Engineer: A tryptophan lines a pocket in our target, the putative nitroreductase TM1586 domain-containing protein, and a 64-residue minibinder reaches in with its tail.

Target: MQMLDLMKERHSVRQYSDKKIDGDVKTKLDTCVASINEESGLSMQIFYNEPNCFNSMLAHYGKFSNVKNYIAIVGKKEEQEKAGYYGEKLVLKCQELGLNTCWVALTHGKVNVQTKPQQKLLILIALGYGTNTGVAHKSKPIKELCKEDAYPEWFMKGMEAVSLAPTAMNQQKFLFEMKNGQVYAKALRGFYSKIDLGIVKYHFEAVTVHKVR

Starting binder: LEEQMKELERLAERYYKLVEEGTPESIDEATEVFEEVEKLIQKIVEEHPEMEGLELVIPYEPNQ

Backbone model:
Amino acid sequence: MQMLDLMKERHSVRQYSDKKIDGDVKTKLDTCVASINEESGLSMQIFYNEPNCFNSMLAHYGKFSNVKNYIAIVGKKEEQEKAGYYGEKLVLKCQELGLNTCWVALTHGKVNVQTKPQQKLLILIALGYGTNTGVAHKSKPIKELCKEDAYPEWFMKGMEAVSLAPTAMNQQKFLFEMKNGQVYAKALRGFYSKIDLGIVKYHFEAVTVHKVR
Amino acid sequence: LEEQMKELERLAERYYKLVEEGTPESIDEATEVFEEVEKLIQKIVEEHPEMEGLELVIPYEPNQ
Repeated sequence: MQMLDLMKERHSVRQYSDKKIDGDVKTKLDTCVASINEESGLSMQIFYNEPNCFNSMLAHYGKFSNVKNYIAIVGKKEEQEKAGYYGEKLVLKCQELGLNTCWVALTHGKVNVQTKPQQKLLILIALGYGTNTGVAHKSKPIKELCKEDAYPEWFMKGMEAVSLAPTAMNQQKFLFEMKNGQVYAKALRGFYSKIDLGIVKYHFEAVTVHKVR
Repeated sequence: LEEQMKELERLAERYYKLVEEGTPESIDEATEVFEEVEKLIQKIVEEHPEMEGLELVIPYEPNQ
């Protein structure tokens, strides 16, 4: 399956079955997390069959159901973009493995994570086998996601991938452009928009193999 | 505390409703409501440490 096809299939899922993540899937997921931690310097920590994070009565209003597994992304406070980039790499690996996910930020999270000095919990990803496959978000037109310009076809393919990326509250607070053949993207004002920037950069880079600065 | 928790539940319900509506205007309003929720949670936890697990879960995309 091509990366863009995985991106089209990936939707946020908030309701999960009791099916456990085990066997070959768990082994591949654990291997992926270890590889990402080595490459990124982040401390991604996966928790299997641990529902406590989603015991808050306020999660009820978000229609979360039976969330038993999650990934905690731990890093330095300035590593929010990196967390988004590598977290989305892991999300798409989960999708490839037949798992469903949902990016989740917390207002005041207490998750039993291990931290080194100057590290903190940056964001969570819920995961498991969903009871549904979610729905595609409404995206801004691509022309609103990049500066007005004439772009090569591969850049527009990257923007298609970017339009499929999850962002906090589906806010899509970022802007792409190309200057002197180089792709740039910046976060606009919004909650968690730096993490969102990492997510959309991964989508663009994974489809086009062009780096985003 | 009971009054604060009722207000928090009201704000949380409104927050999720606005996020699910999903228009640019409703997302801007959801951001304002989220700021109110964050302040109220912080105040509740400061005054009642036993509530330290209180949090609003922020999903990235709409639920359908």

Analyst: All structures and binding effects here come from prediction, not laboratory measurement.

Engineer: The first step pairs p.Ile58Met with p.Tyr60Gly. Binder Ile58 makes a backbone hydrogen bond with target Ala105, while binder Tyr60 lies against target Trp103, Ile123 and Ile199 and hydrogen-bonds to Asp196. Does that hurt or help?

Analyst: It hurts predicted binding, and no reliable pose emerges. Glycine probably empties the pocket, though either edit could contribute.

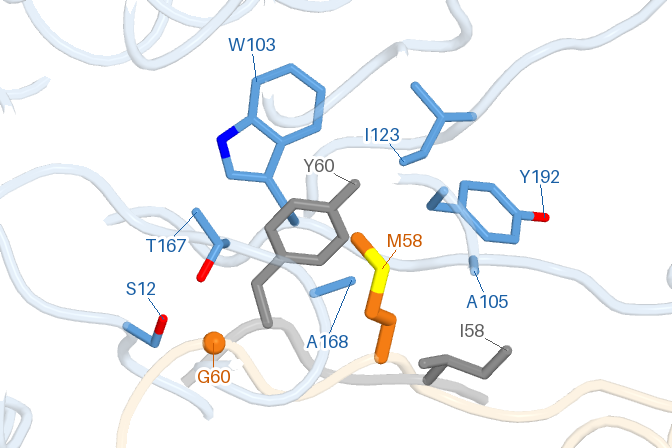
Edits p.Ile58Met and p.Tyr60Gly near target Trp103 and Ala105, with old side chains gray, new ones orange and target residues blue. Here and below, any dashes link polar atoms that lie close in one sampled model; the text goes by what most predictions agree on, which may be fewer bonds.

Engineer: Give me a call on p.Tyr60Val alone, in that pocket: keep, cut, or indifferent?

Analyst: Cut; modelled binding worsens, and the pose is uncertain. Valine presumably cannot replace the ring or reach target Asp196.

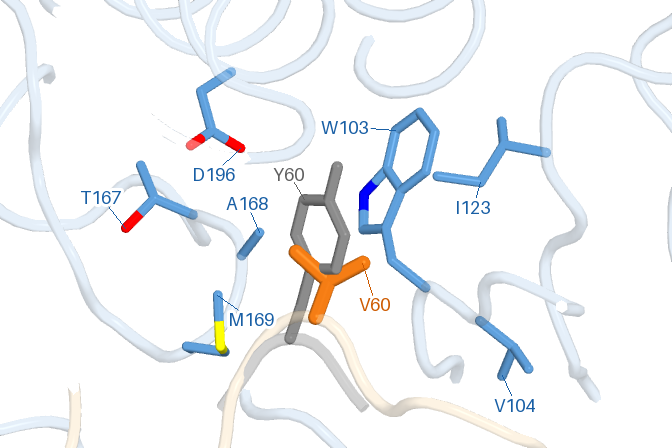
Edit p.Tyr60Val near target Trp103 and Asp196.

Engineer: Do p.Glu20Lys and p.Glu35Gly leave affinity intact? In the binder's helices, Glu20 forms a salt bridge with target Arg14, and Glu35 has no lasting contact.

Analyst: Yes, predicted affinity is about the same, so the parent sequence, our best so far, stays. Binder Lys20 sits near target Lys63, a like charge, while binder Asp28 pairs with target Lys173, perhaps compensating.

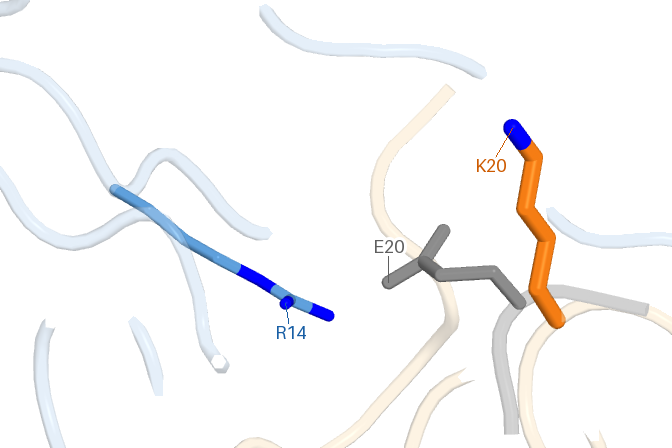
Edit p.Glu20Lys beside target Arg14.

Engineer: Is the interaction likely reinforced by p.Tyr15Trp, p.Ile27Arg and p.Asn63Glu? The binder's helical Tyr15 and Ile27 touch target Met169, and its tail Asn63 touches target Arg14.

Analyst: No, it is predicted to stay much as is, so none carries forward. Binder Trp15 and Glu63 keep those partners, while Arg27 hydrogen-bonds to target Lys138, Asn170 and Gln172, possibly an even trade for lost packing.

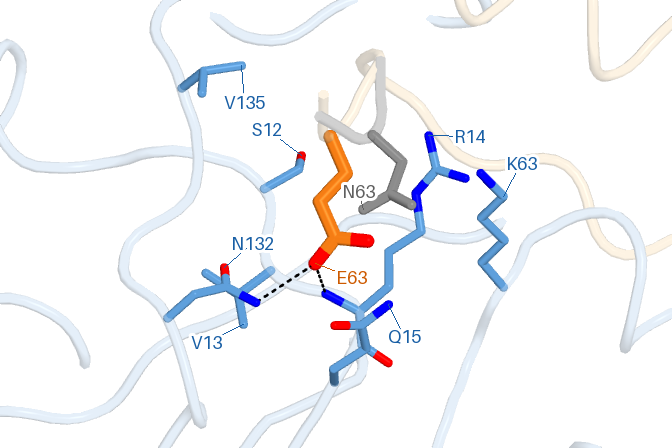
Edit p.Asn63Glu near target Arg14 and Val135.

Engineer: Do p.Pro24Asp and p.Glu35Asp hurt or help? Both positions are in the binder's second helix, without steady target contacts.

Analyst: They help predicted binding and join the parent sequence. Binder Asp24 and Asp28 form salt bridges with target Lys140 and Lys173 respectively, while binder Asp35 stays unengaged. Charge pairing plausibly explains it, but neither edit is isolated.

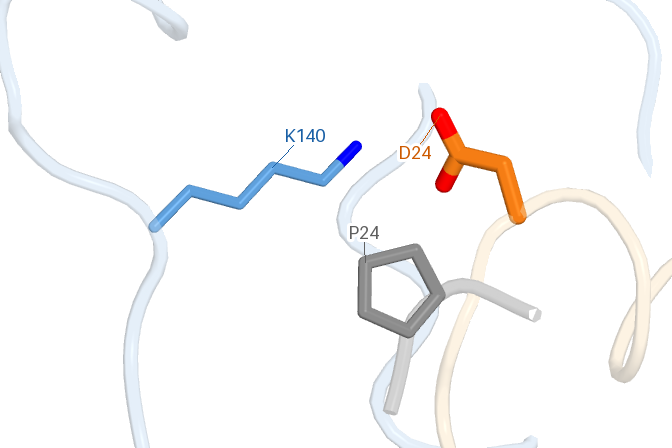
Edit p.Pro24Asp beside target Lys140.

Engineer: Keep or cut p.Ala30Met, p.Thr31Leu and p.Leu54Gln? Binder Ala30 and Thr31 graze target Met169, the latter also Phe191; binder loop residue Leu54 rests on target Leu58.

Analyst: Cut; computed binding worsens. Binder Met30 and Leu31 meet target Met169 and Phe191 respectively, but binder Gln54 loses the leucine contact and Asp28 its salt bridge. Those losses may outweigh the added packing.

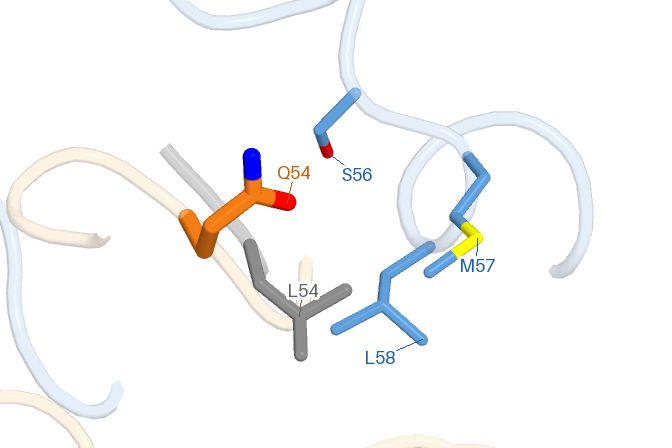
Edit p.Leu54Gln near target Ser56 and Leu58.

Engineer: Does p.Glu38Arg leave affinity intact? Binder Glu38, in the second helix, lies against target Thr107.

Analyst: Predicted affinity actually increases, so it enters the parent sequence. The arginine only brushes target Thr107, and the contacts don't explain the gain.

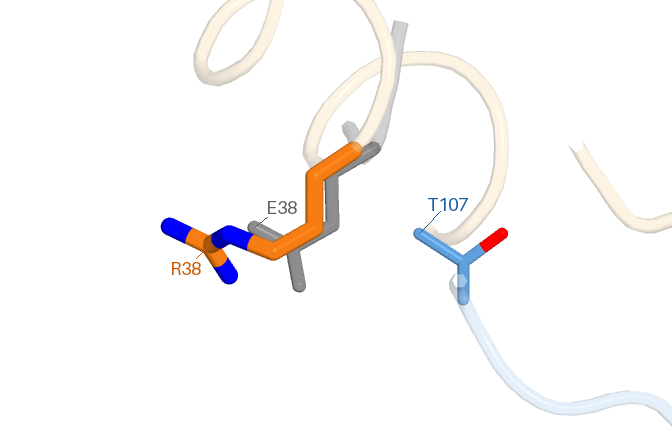
Edit p.Glu38Arg beside target Thr107.

Engineer: Do p.Met5Glu, p.Tyr15Asp and p.Val57Asp reinforce the interaction? Binder Met5 now lacks a steady partner, Tyr15 touches target Met169, and binder strand residue Val57 nestles among target Phe54, Ala59, Phe64 and Val104.

Analyst: No, they are expected to undermine it severely, with no dependable pose. Carboxylates are probably costly against these nonpolar surfaces, though no edit can be singled out.

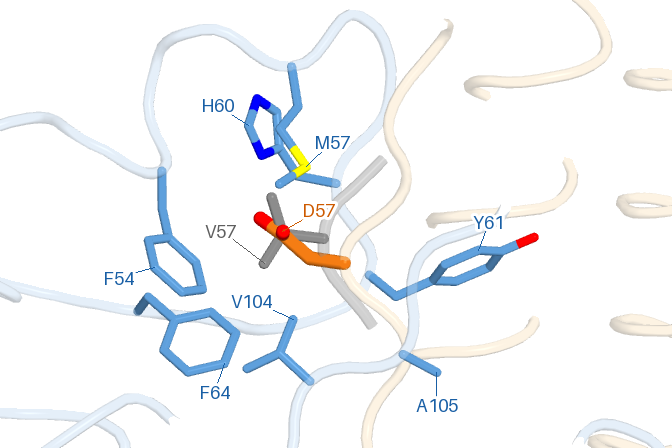
Edit p.Val57Asp near target Phe54, Phe64 and Val104.

Engineer: Does p.Leu54Ser, replacing the leucine against target Leu58, hurt or help?

Analyst: It hurts predicted binding. Serine finds no lasting partner. Like the earlier glutamine, it suggests that this position needs nonpolar packing.

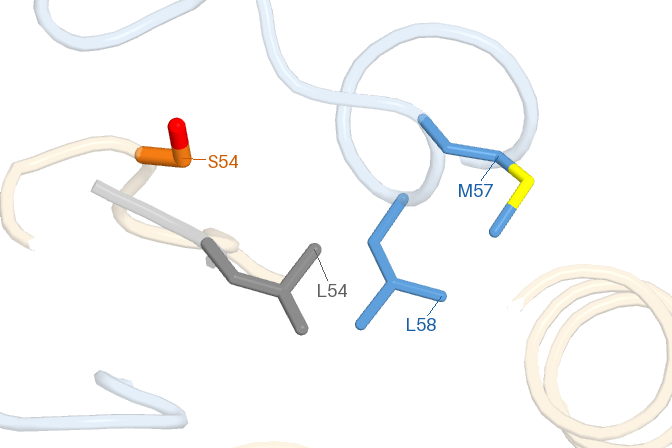
Edit p.Leu54Ser near target Met57 and Leu58.

Engineer: Your call on p.Val57Lys with p.Pro62Tyr? Binder Val57 occupies the patch around target Phe54, and binder Pro62 touches target Met169.

Analyst: Cut; modelled binding worsens greatly, and the binder cannot be placed confidently. Buried charge or a bulkier tail could be responsible.

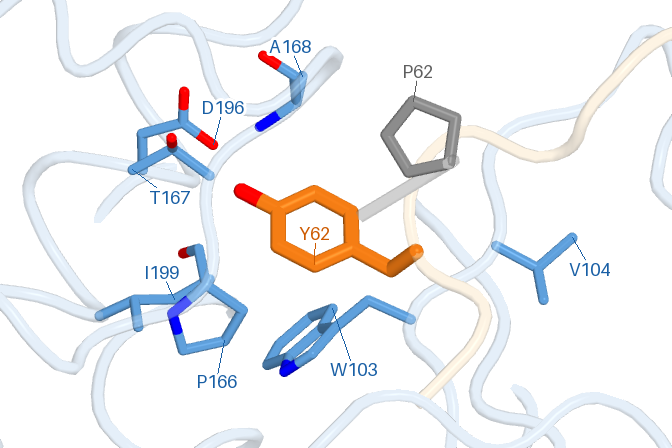
Edit p.Pro62Tyr near target Trp103 and Pro166, with the variant laid onto the earlier design's pose.

Engineer: Is affinity intact after p.Leu56Val, p.Tyr60Thr and p.Gln64Asp? Binder Leu56 touches target Leu58, the tyrosine fills its pocket, and binder Gln64 skims target Val135.

Analyst: No, predicted affinity drops sharply, without a trustworthy pose. Losing the pocket ring is a likely contributor, though the other edits may add to it.

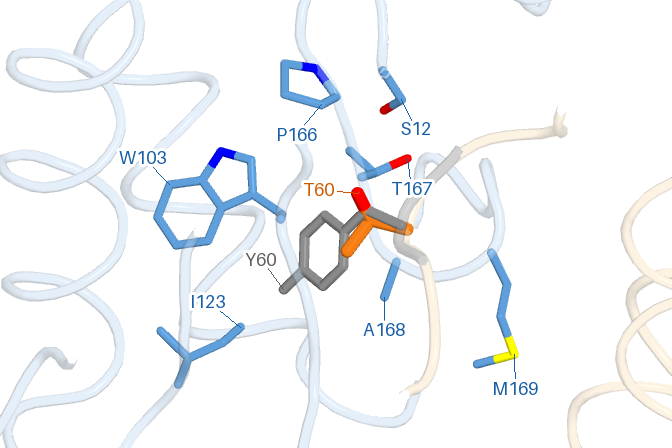
Edit p.Tyr60Thr near target Trp103 and Ile123.

Engineer: Is the interaction reinforced by p.Pro59Trp? That binder strand proline contacts target Arg14, Gly62 and Phe64.

Analyst: No, it is badly undermined in the prediction. Tryptophan gains a backbone hydrogen bond with target Met169 but leaves Phe64, and binder Val57 loses target Phe54. Its bulk may shift the strand.

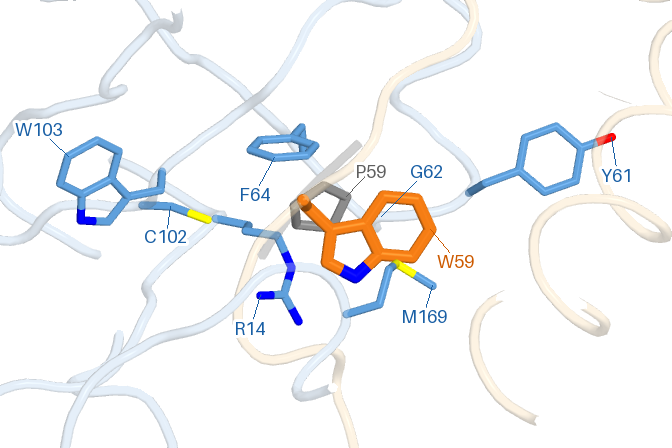
Edit p.Pro59Trp near target Arg14, Gly62 and Phe64.

Engineer: Do p.Tyr60Ile, p.Glu61Met and p.Pro62His hurt or help? Beside the pocket tyrosine, binder Glu61 pairs with target Arg10 and hydrogen-bonds to Ser12 and His137; the proline touches target Met169.

Analyst: They hurt predicted binding greatly. Binder Ile60 moves toward target Ala105, binder Met61 takes the pocket, and binder His62 hydrogen-bonds to target Arg14. The tail seems to slip, sacrificing the tyrosine's and glutamate's polar anchors.

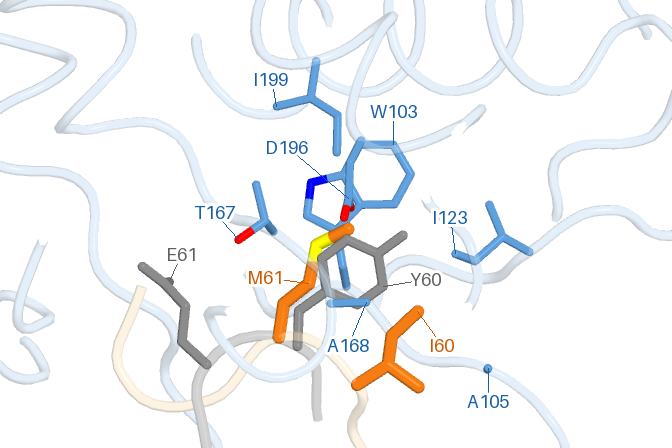
Edits p.Tyr60Ile and p.Glu61Met near target Trp103, Ala105 and Asp196.

Engineer: Keep or cut p.Tyr16Phe, p.Asp35Glu and p.Val45Lys? In the binder's helices, Tyr16 rests on target Tyr61 and Gly62, while the other two have no steady partners.

Analyst: Keep; computed binding improves, and this becomes the parent sequence. Binder Phe16 retains both contacts, suggesting the hydroxyl is dispensable, and Lys45 grazes target His108 and Lys110. Binder Arg38, Glu55 and Val57 gain hydrogen bonds to the target. Better seating may explain it, but the edits' shares are unresolved.

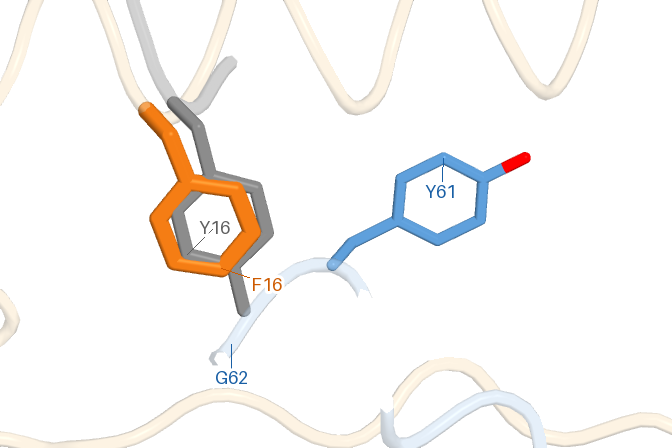
Edit p.Tyr16Phe beside target Tyr61 and Gly62.

Engineer: Does p.Val57Lys alone leave affinity intact? The valine's neighbours now include target Phe54, Leu58, Phe64 and Leu106.

Analyst: No, predicted affinity drops. Lysine still touches target Phe54 and Leu106 and hydrogen-bonds to the Cys53 backbone, probably too little to repay burying a charge.

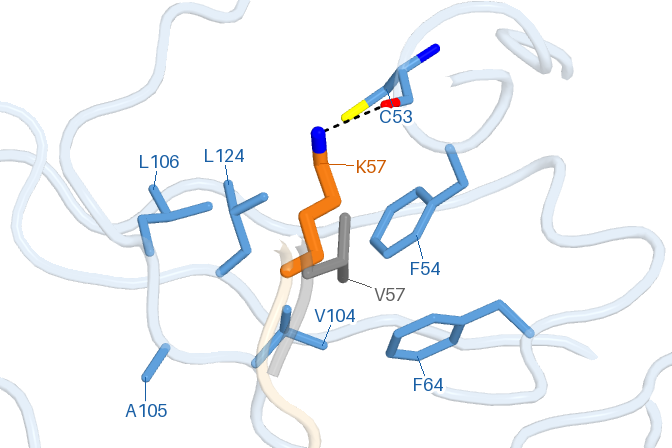
Edit p.Val57Lys near target Cys53, Phe54 and Leu106.

Engineer: Do p.Tyr15Phe and p.Thr31Trp reinforce the interaction? Binder Tyr15 rests on target Met169, and binder Thr31 lightly contacts target Met169 and Phe191.

Analyst: No, they are expected to weaken it greatly. Both new rings meet target Phe191, while binder Glu9 and Ala12 lose target Tyr61. Added bulk may displace the first helix, though the edits aren't separated.

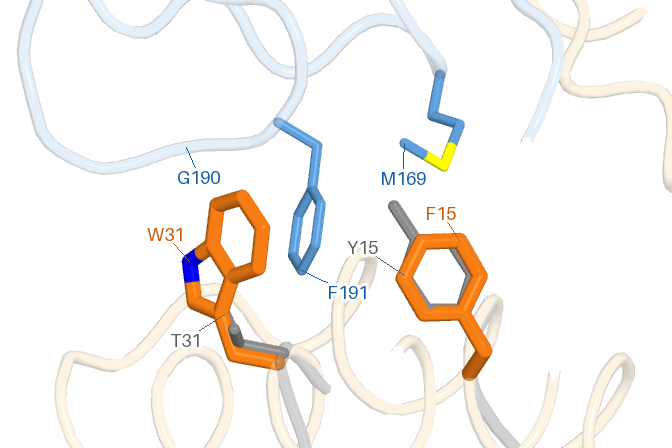
Edits p.Tyr15Phe and p.Thr31Trp near target Met169 and Phe191, with the old binder laid onto the new pose.

Engineer: Do p.Tyr60Asn and p.Gln64Trp hurt or help? The tyrosine occupies the pocket, and the terminal glutamine touches target Val135.

Analyst: They hurt modelled binding severely. Binder Asn60 keeps the backbone hydrogen bonds but loses target Ile123, Asp196 and Ile199; binder Trp64 moves to target Arg14 and Lys63. Backbone pairing alone seems insufficient, though the tryptophan may also cost something.

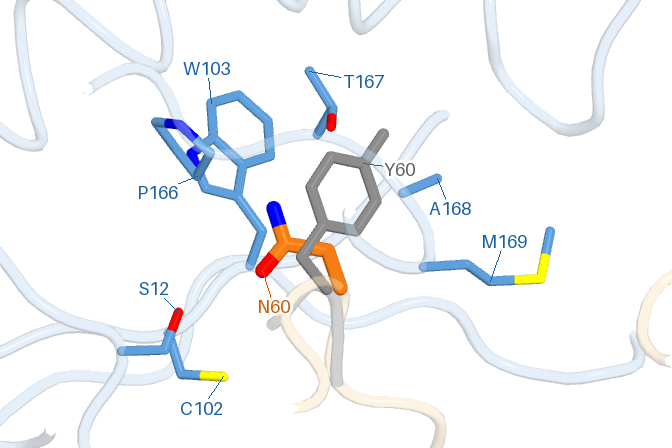
Edit p.Tyr60Asn near target Trp103 and Thr167.

Engineer: Which design comes out best?

Analyst: The parent sequence carrying p.Tyr16Phe, p.Pro24Asp, p.Glu38Arg and p.Val45Lys, with position 35 back to glutamate. Its predicted binding is far better than the start's, with a confidently modelled interface.

Final binder: LEEQMKELERLAERYFKLVEEGTDESIDEATEVFEEVRKLIQKIKEEHPEMEGLELVIPYEPNQ

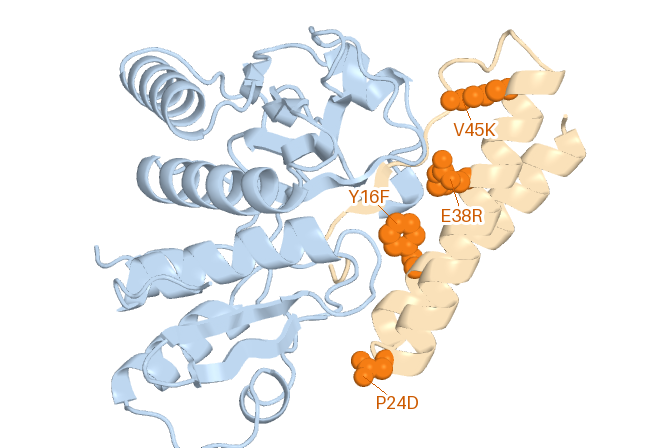
The final complex, target pale blue and binder pale orange, with side chains that differ from the start as orange spheres.

Engineer: So what does this target want from a binder?

Analyst: The predictions favor a closely fitted tail. Binder Tyr60 supplies a ring for the target's Trp103 pocket and a hydroxyl for its Asp196. Binder Leu54, Val57 and Pro59 supply modestly sized nonpolar side chains for target Leu58, Phe54 and Phe64. Binder Ile58 pairs backbones with target Ala105, and acidic binder Glu61 meets target Arg10, though neither is varied alone.

On the binder's helices, they favor Arg38, and the best design has aromatics at 15 and 16 against target Met169 and Tyr61, plus acids at 24 and 28 facing target lysines. They argue against replacing binder Tyr60, putting charge at 57 or a polar residue at 54, and placing tryptophan at 59 or, less certainly, bulky side chains at 31.